# Swap by swap: a nanobody against a SnoaL-like domain-containing protein

Target, a SnoaL-like domain-containing protein: MAFDPVEEIKRFHGAINALDFDMIEDYFADDATYVSNGVGSLSGRAEIMVAFRKYFDDYPDQTAINTLVEKVSPHAGRAVWSVRATHSKTGKPLVREGEETITFNEDGRVTHVEVTDYREF

Starting nanobody (numbered sequentially, not by an antibody scheme): EVQLVESGGGLVQPGGSLRLSCTTSTSLFSFEVMGWYRQAPGKQRELVASITIRGRKYYADSMKGRFTISRDNARNTVFLEMNNLTTEDTAVYYCNAKEVDDNGNATNYWGQGTQVTVSS

This is the structural model for those sequences.
Amino acid sequence: MAFDPVEEIKRFHGAINALDFDMIEDYFADDATYVSNGVGSLSGRAEIMVAFRKYFDDYPDQTAINTLVEKVSPHAGRAVWSVRATHSKTGKPLVREGEETITFNEDGRVTHVEVTDYREF
Amino acid sequence: EVQLVESGGGLVQPGGSLRLSCTTSTSLFSFEVMGWYRQAPGKQRELVASITIRGRKYYADSMKGRFTISRDNARNTVFLEMNNLTTEDTAVYYCNAKEVDDNGNATNYWGQGTQVTVSS
């Protein structure tokens, strides 16, 4: 079967939305990178998973909705999303809109996530 | 309709133990992740523990070593075993279930909560 980056992004985001850290970790390649305007870059699956666990300890009620998921190339796609959450320590609301490009290797693992647009309200 | 029913809360002395149960109206295999959250007076709801459909467990850092999450798929029940409780563990404990659709969106289901009170 041909690889479908749109379907894999939906599954990847579904794992994140469920806080399925087992499946999230399985998605990342060992040497994956994660880049955003807000945090700079993370290098390697272990570093990315530490950051994800810490982030979701702060925002365990986060809800993200994909408004668009589209193919960019045979092994890459783009997602546009909105996020709502409440900080678990301070109670401060978080409302965020953004987009990201997700790149996969031939094994279907995530090698790069780049958040390319980011707006907080 | 999905329903989550918590039980097992109550009053316990410091150092004591409690076991919380959450029974679902549907198969546990409908949910990608089941978990326990808590909300203490004057604080926000926080994650305590979660367990994936494949059985992998996650604990918030402050809970490590004292709490154990488990699931009984045949009885549609998730448990939280809480040991060596302190007054800081006093909270309403909520069961949570996360269902993921084919578009990657998640629906959260919540129980009504069960009170845990730790006092001497």
């Amino acid at each position: 079967m041909a690889f479908d980056p749109v379907e894999e992004i939906k599954r990847f985001h579904g794992a994140i939305n469920a806080l399925d850290f087992d499946m999230i970790e399985d998605y990342f390649a060992d040497d994956a990178t994660y880049v955003s305007n807000g945090v700079g870059s993370l290098s390697g699956r272990a570093e990315i998973m530490v950051a994800f666990r810490k982030y979701f300890d702060d925002y365990p009620d986060q809800t993200a909705i994909n408004t668009l998921v589209e193919k960019v190339s045979p092994h890459a796609g783009r997602a546009v999303w909105s996020v709502r959450a409440t900080h678990s320590k301070t109670g401060k609301p978080l409302v965020r809109e953004g987009e990201e490009t997700i790149t996969f290797n031939e094994d279907g693992r995530v090698t790069h996530v780049e958040v390319t647009d980011y707006r907080e309200f | 309709e999905v329903q989550l029913v918590e039980s097992g809360g109550g009053l316990v002395q410091p150092g004591g133990s409690l076991r919380l149960s959450c029974t679902t109206s549907t198969s546990l295999f409908s949910f990608e992740v089941m978990g326990w959250y808590r909300q203490a007076p004057g604080k926000q709801r926080e994650l305590v523990a979660s367990i994936t459909i494949r059985g992998r467990k996650y604990y918030a850092d402050s809970m490590k070593g004292r709490f154990t999450i488990s699931r009984d798929n045949a009885r549609n029940t998730v448990f939280l075993e809480m040991n060596n409780l302190t007054t800081e563990d006093t909270a309403v404990y909520y069961c949570n279930a996360k269902e993921v659709d084919d578009n990657g969106n998640a629906t959260n289901y919540w129980g009504q909560g069960t009170q845990v009170t730790v006092s001497s």

All structures and binding changes here were predicted, not measured.

## Trial 1: p.Val33Ser/p.Lys98Arg/p.Ala106Gly/p.Asn108Arg

Given these four swaps, predicted binding dropped, and the starting design remained the reference. Binder Val33 in CDR1 had rested against target Ala18 and Asp20, while CDR3 residues Lys98 and Ala106 met target Ala18 and Asn17, respectively. The variant could not be placed reliably. Trimming positions 33 and 106 may have cost packing, but no swap was isolated.

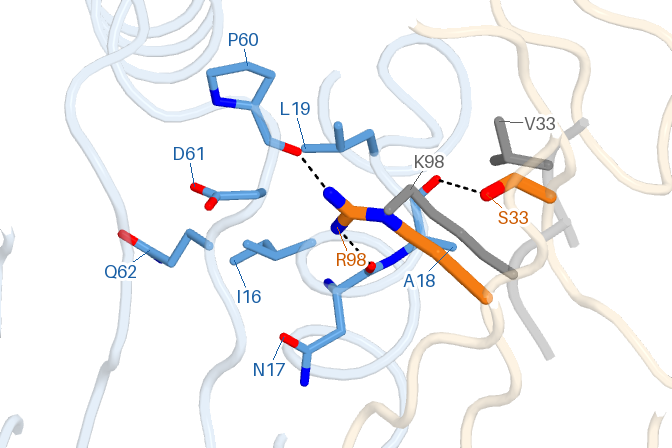
p.Lys98Arg and p.Val33Ser near target Asn17, Ala18 and Asp61, with old side chains gray, new ones orange and target residues blue. Only one of the repeated predictions is pictured each time, with dashes for its possible hydrogen bonds; the text follows the consensus of the predictions, so the two can differ.

## Trial 2: p.Lys57Leu/p.Lys98Arg

Applied to the reference, this pair strongly favored modelled binding and was carried forward. Where Lys98 had only leaned on target Ala18, Arg98 hydrogen-bonded to target Thr63 and the backbone of Asn17, Asp61 and Gln62. Arginine's broad guanidinium group can reach several backbone carbonyls at once, which plausibly helped.

The pose also shifted, and binder Arg54 formed a salt bridge with target Asp20. Binder Glu32 moved away from that same aspartate, probably easing repulsion. Position 57 in CDR2 made no steady contact either way, though an indirect contribution remained possible.

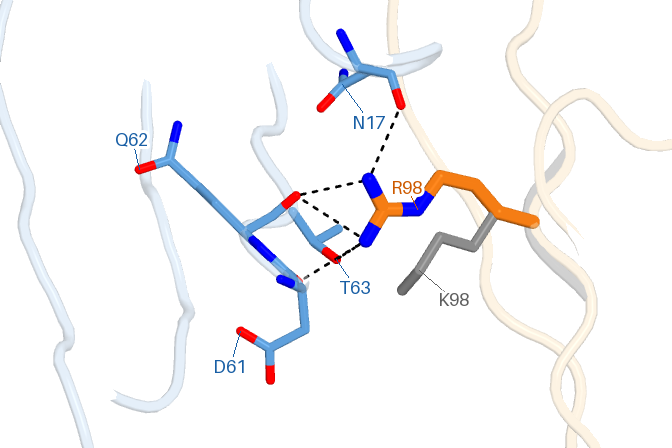
p.Lys98Arg with target Asn17, Asp61, Gln62 and Thr63, the old binder overlaid on the new pose.

## Trial 3: p.Tyr58Trp/p.Arg98His/p.Asp102Tyr

In short, these swaps were a large predicted setback, with no dependable pose. Binder Tyr58 in CDR2 had lain against target Pro60, and Asp102 in CDR3 had only grazed target Lys10. Losing Arg98 was the likeliest problem, since histidine is shorter, usually uncharged and poorly suited to spanning the same backbone groups.

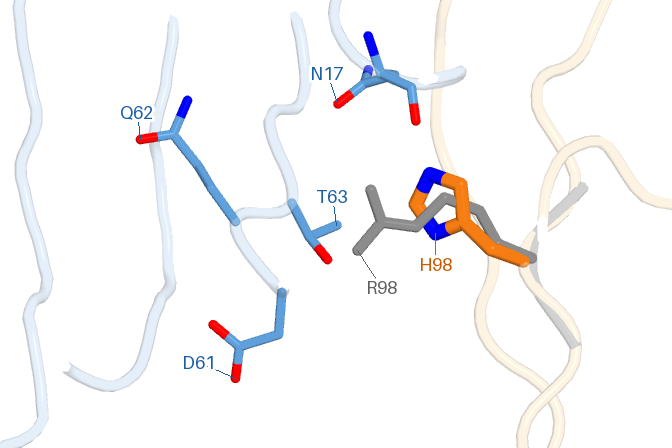
p.Arg98His overlaid on the earlier pose, beside target Asn17, Asp61, Gln62 and Thr63.

## Trial 4: p.Phe31Ile/p.Val33Ile/p.Asn103Asp

The computed verdict on this trio was beneficial, and it became the reference. In CDR3, Asp103 turned asparagine's hydrogen bond with target Lys10 into a salt bridge, while keeping the backbone hydrogen bond to target Asn66. In CDR1, the slightly larger Ile33 reached target Leu19 as well as Ala18, and position 31 still had no steady partner. Both charge pairing and extra hydrophobic contact could have contributed.

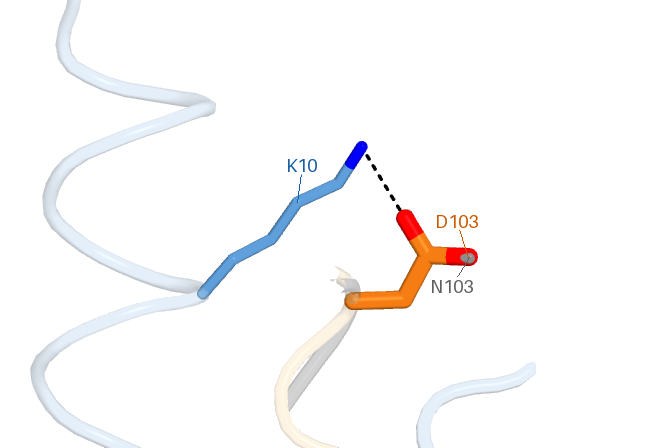
p.Asn103Asp beside target Lys10.

## Trial 5: p.Phe29Leu/p.Ala106Pro

With these two swaps, expected binding fell sharply, and the model settled on no trustworthy pose. Binder Phe29 had no steady target contact, whereas Ala106 had sat against target Asn17. Leucine might have weakened CDR1's internal support, or proline might have constrained CDR3 awkwardly in this background. The contacts could not decide between them.

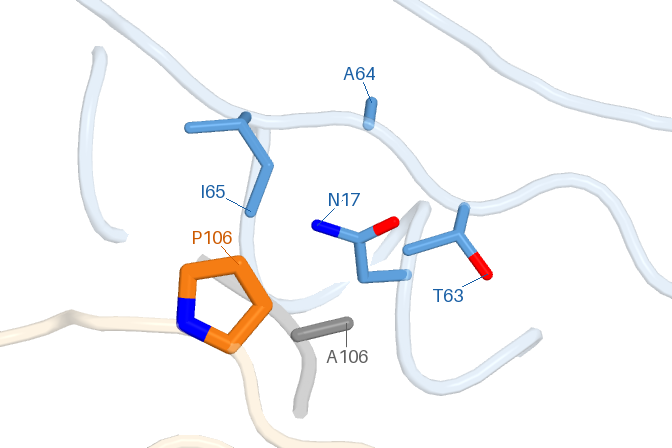
p.Ala106Pro overlaid on the earlier pose, near target Asn17, Thr63 and Ile65.

## Trial 6: p.Glu32Asn/p.Met34Leu/p.Asn108Leu

On the reference, this set was about binding-neutral in the prediction and was not kept. Binder Asn32 touched target Ala18 just as glutamate had, and position 34 made no steady contact. In CDR3, Leu108 replaced a hydrogen bond to target Thr63 with packing. Binder Ala106 also gained contact with that threonine, while Arg98 lost its bond to it. Threonine offers both a hydroxyl and a methyl group, so either kind of partner may suit it.

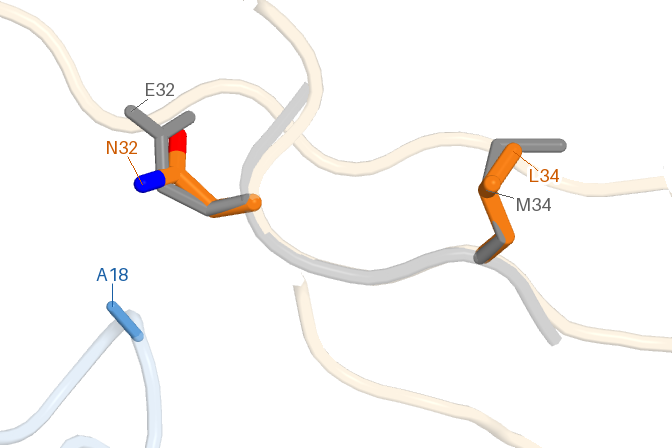
p.Glu32Asn and p.Met34Leu, with target Ala18.

## Trial 7: p.Arg54Tyr/p.Gly104Arg/p.Asn105Phe/p.Asn108Asp

Taken together, these were a major computed setback and gave no credible pose. All four binder positions had made polar contacts with the target: Arg54 with Asp20, Gly104 through its backbone with Asn17, Asn105 with Asn66, and Asn108 with Thr63. Tyrosine cannot form the salt bridge, and phenylalanine lacks asparagine's hydrogen-bonding amide, so several losses probably added up.

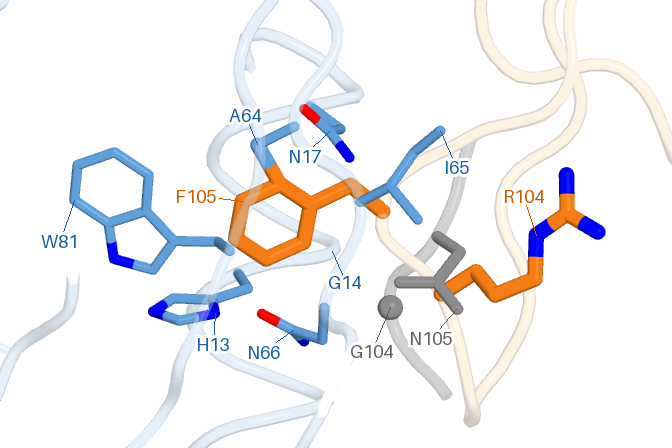
p.Asn105Phe and p.Gly104Arg near target His13, Asn17, Ile65 and Asn66.

## Trial 8: p.Arg56Asp/p.Arg98Lys/p.Gly104Asn

The prediction for this variant came out strongly detrimental, and its placement was uncertain. Binder Arg56 in CDR2 had packed against target Phe21 and paired with target Asp57, despite lying near target Arg53. Aspartate would turn that pairing into a meeting of like charges. Lys98 retained the charge but not arginine's spread of donors, and Asn104 may have disturbed the loop at target Asn17.

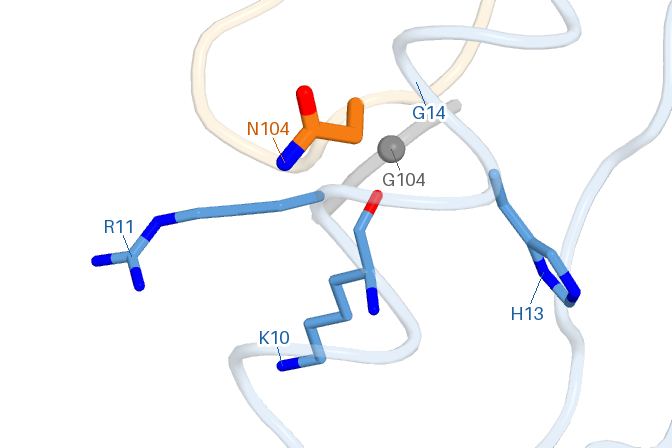
p.Gly104Asn near target Lys10, His13 and Gly14.

## Trial 9: p.Arg56Ile/p.Arg98Pro/p.Asp102Glu/p.Ala106Pro

Modelled binding dropped steeply with these swaps, and no convincing complex emerged. Binder Ile56 could not keep the salt bridge to target Asp57, and Pro98 had no donors to replace arginine's hydrogen bonds. Those losses could have been enough, leaving little to conclude about binder positions 102 and 106.

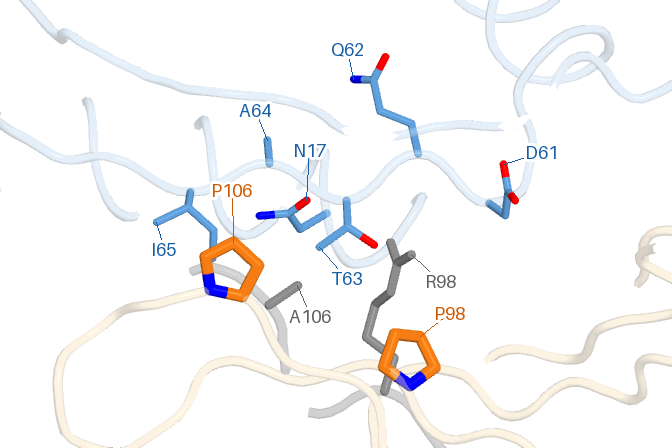
p.Arg98Pro and p.Ala106Pro overlaid on the earlier pose, with target Asn17, Asp61, Thr63 and Ile65.

## Trial 10: p.Glu32Lys/p.Asp103His/p.Gly104Trp/p.Asn105His

Added to the reference, these swaps heavily disfavored predicted binding. Binder His103 gained a hydrogen bond to target Glu7 but gave up the Lys10 salt bridge and the backbone bond to Asn66. Binder His105 lost asparagine's hold on target Ile65 and Asn66. Trp104 kept the bond to target Asn17 and added packing against Lys10 and Asn66, while Lys32 still touched target Ala18. The added bulk apparently could not make up for CDR3's lost polar contacts.

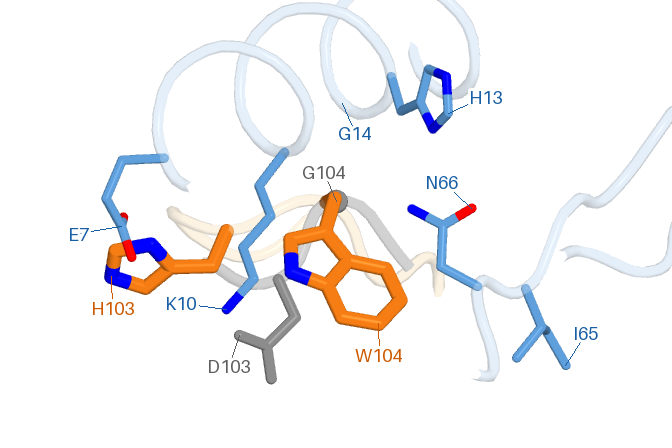
p.Gly104Trp and p.Asp103His among target Glu7, Lys10, Ile65 and Asn66.

## Trial 11: p.Asp102Gly/p.Ala106Pro

Overall, this pair was a large modelled setback. The binder adopted a different pose, with Pro106 against target Ala18 rather than Asn17, and Gly102 only brushing target Glu7, Lys10 and Arg11. Loosening one point of CDR3 while stiffening another may have reshaped the loop, but the two effects were not separated.

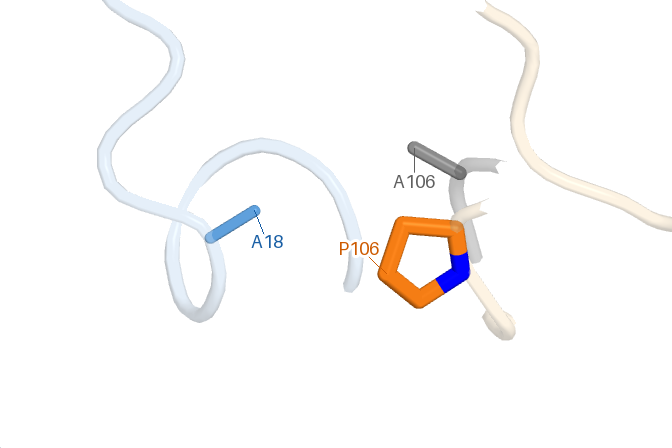
p.Ala106Pro beside target Ala18, the old binder overlaid on the new pose.

## Trial 12: p.Ile33Pro/p.Thr52Val/p.Arg98Phe

This variant was predicted to be highly detrimental and lacked a reliable pose. Binder Phe98 offered a nonpolar ring where arginine had donated hydrogen bonds to the target backbone. Pro33 probably also compromised isoleucine's fit against target Ala18 and Leu19, which Thr52 in CDR2 had only skimmed.

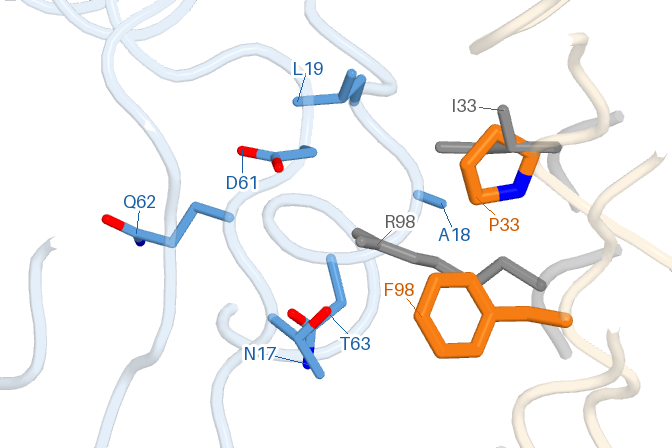
p.Arg98Phe and p.Ile33Pro overlaid on the earlier pose, near target Asn17, Ala18, Leu19 and Asp61.

## Trial 13: p.Ile53Leu/p.Tyr58Trp/p.Ala106Pro/p.Asn108Leu

Given these swaps, computed binding rose, and the variant became the reference. Binder Pro106 extended alanine's contact with target Asn17 to the strand residues Thr63 and Ile65, and Leu108 also settled against Thr63. Binder Trp58 kept target Pro60, reached Ser88 and hydrogen-bonded to Asp57, while Leu53 made no steady contact.

The broader packing seemingly outweighed lost hydrogen bonds to target Thr63 and Asn66, though no single swap could be credited. Pro106 had appeared in three losing variants, so its effect likely depended on the accompanying changes.

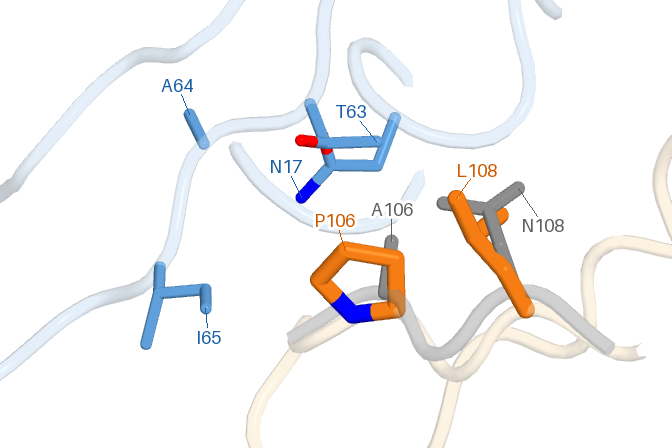
p.Ala106Pro and p.Asn108Leu with target Asn17, Thr63 and Ile65.

## Trial 14: p.Glu32Asn/p.Trp58Tyr

Applied to the reference, this pair was roughly neutral for predicted binding and was not adopted. Binder Tyr58 retained only target Pro60, but binder Arg56 regained its salt bridge with target Asp57, perhaps compensating. Asn32 again preserved the contact with target Ala18. Tryptophan's extra contacts therefore seemed dispensable.

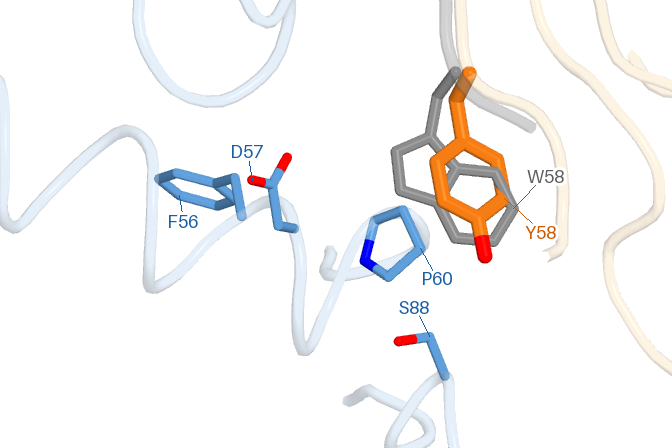
p.Trp58Tyr near target Phe56, Asp57, Pro60 and Ser88.

## Trial 15: p.Ile33Ser/p.Arg98Lys/p.Asp103Asn

The summary for these swaps was a severe predicted setback. Binder Ser33 lost touch with target Ala18 and Leu19. Lys98 bonded to the backbone of target Asn17 but no longer to Asp61 or Gln62, and Asn103 reduced the salt bridge with target Lys10 to a hydrogen bond. Three contacts weakened together, so their individual costs stayed unknown.

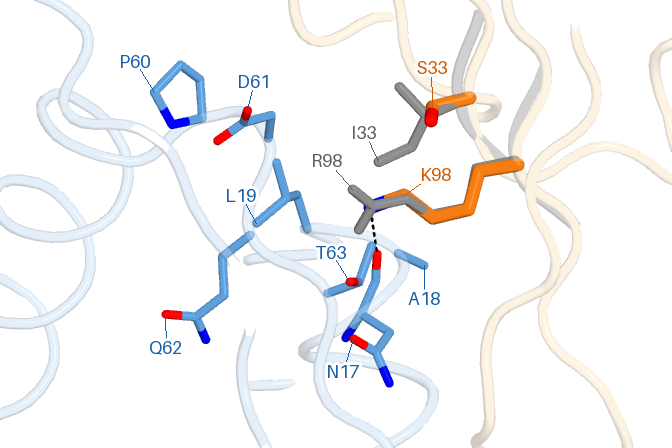
p.Arg98Lys and p.Ile33Ser near target Asn17, Ala18, Leu19, Asp61 and Gln62.

## What this target wants from a binder

The best design came from trial 13 and carried the swaps of trials 2, 4 and 13. It was predicted to bind far better than the start, with a confidently modelled interface.

Final sequence: EVQLVESGGGLVQPGGSLRLSCTTSTSLFSIEIMGWYRQAPGKQRELVASITLRGRLWYADSMKGRFTISRDNARNTVFLEMNNLTTEDTAVYYCNAREVDDDGNPTLYWGQGTQVTVSS

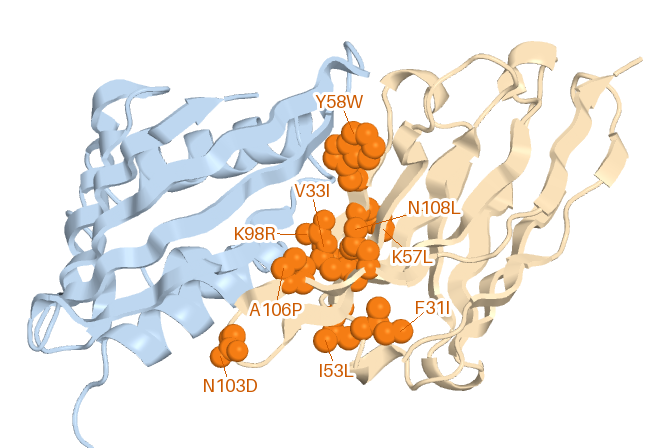
The whole final complex, with the target pale blue, the binder pale orange and side chains changed from the start shown as orange spheres.

The predictions favored arginine at binder position 98, linking the backbone of target Asn17, Asp61 and Gln62. Every variant that replaced it fared far worse, although each carried other swaps, and introducing it did not rescue trial 1. Further along CDR3, they favored an acidic residue at 103 facing target Lys10, with Gly104 and Asn105 maintaining hydrogen bonds to target Asn17 and Asn66. Nonpolar Val100 covered the target helix at Gly14, Asn17 and Ala18, while Pro106 and Leu108 together suited the strand around Thr63.

Outside CDR3, the favored pattern was a hydrophobic residue at 33 against target Ala18 and Leu19, arginine at 54 opposite target Asp20, and arginine at 56 against target Phe21. Either tyrosine or tryptophan served at 58 over target Pro60. In the framework, binder Leu47 also met Pro60, and binder Asp61 paired with target Lys89.

The predictions argued against combinations that removed these arginines, put serine or proline at 33, or traded the small residues at 103 to 105 for bulky ones. Proline at 106 was favored in only one combination and should not be assumed to help alone.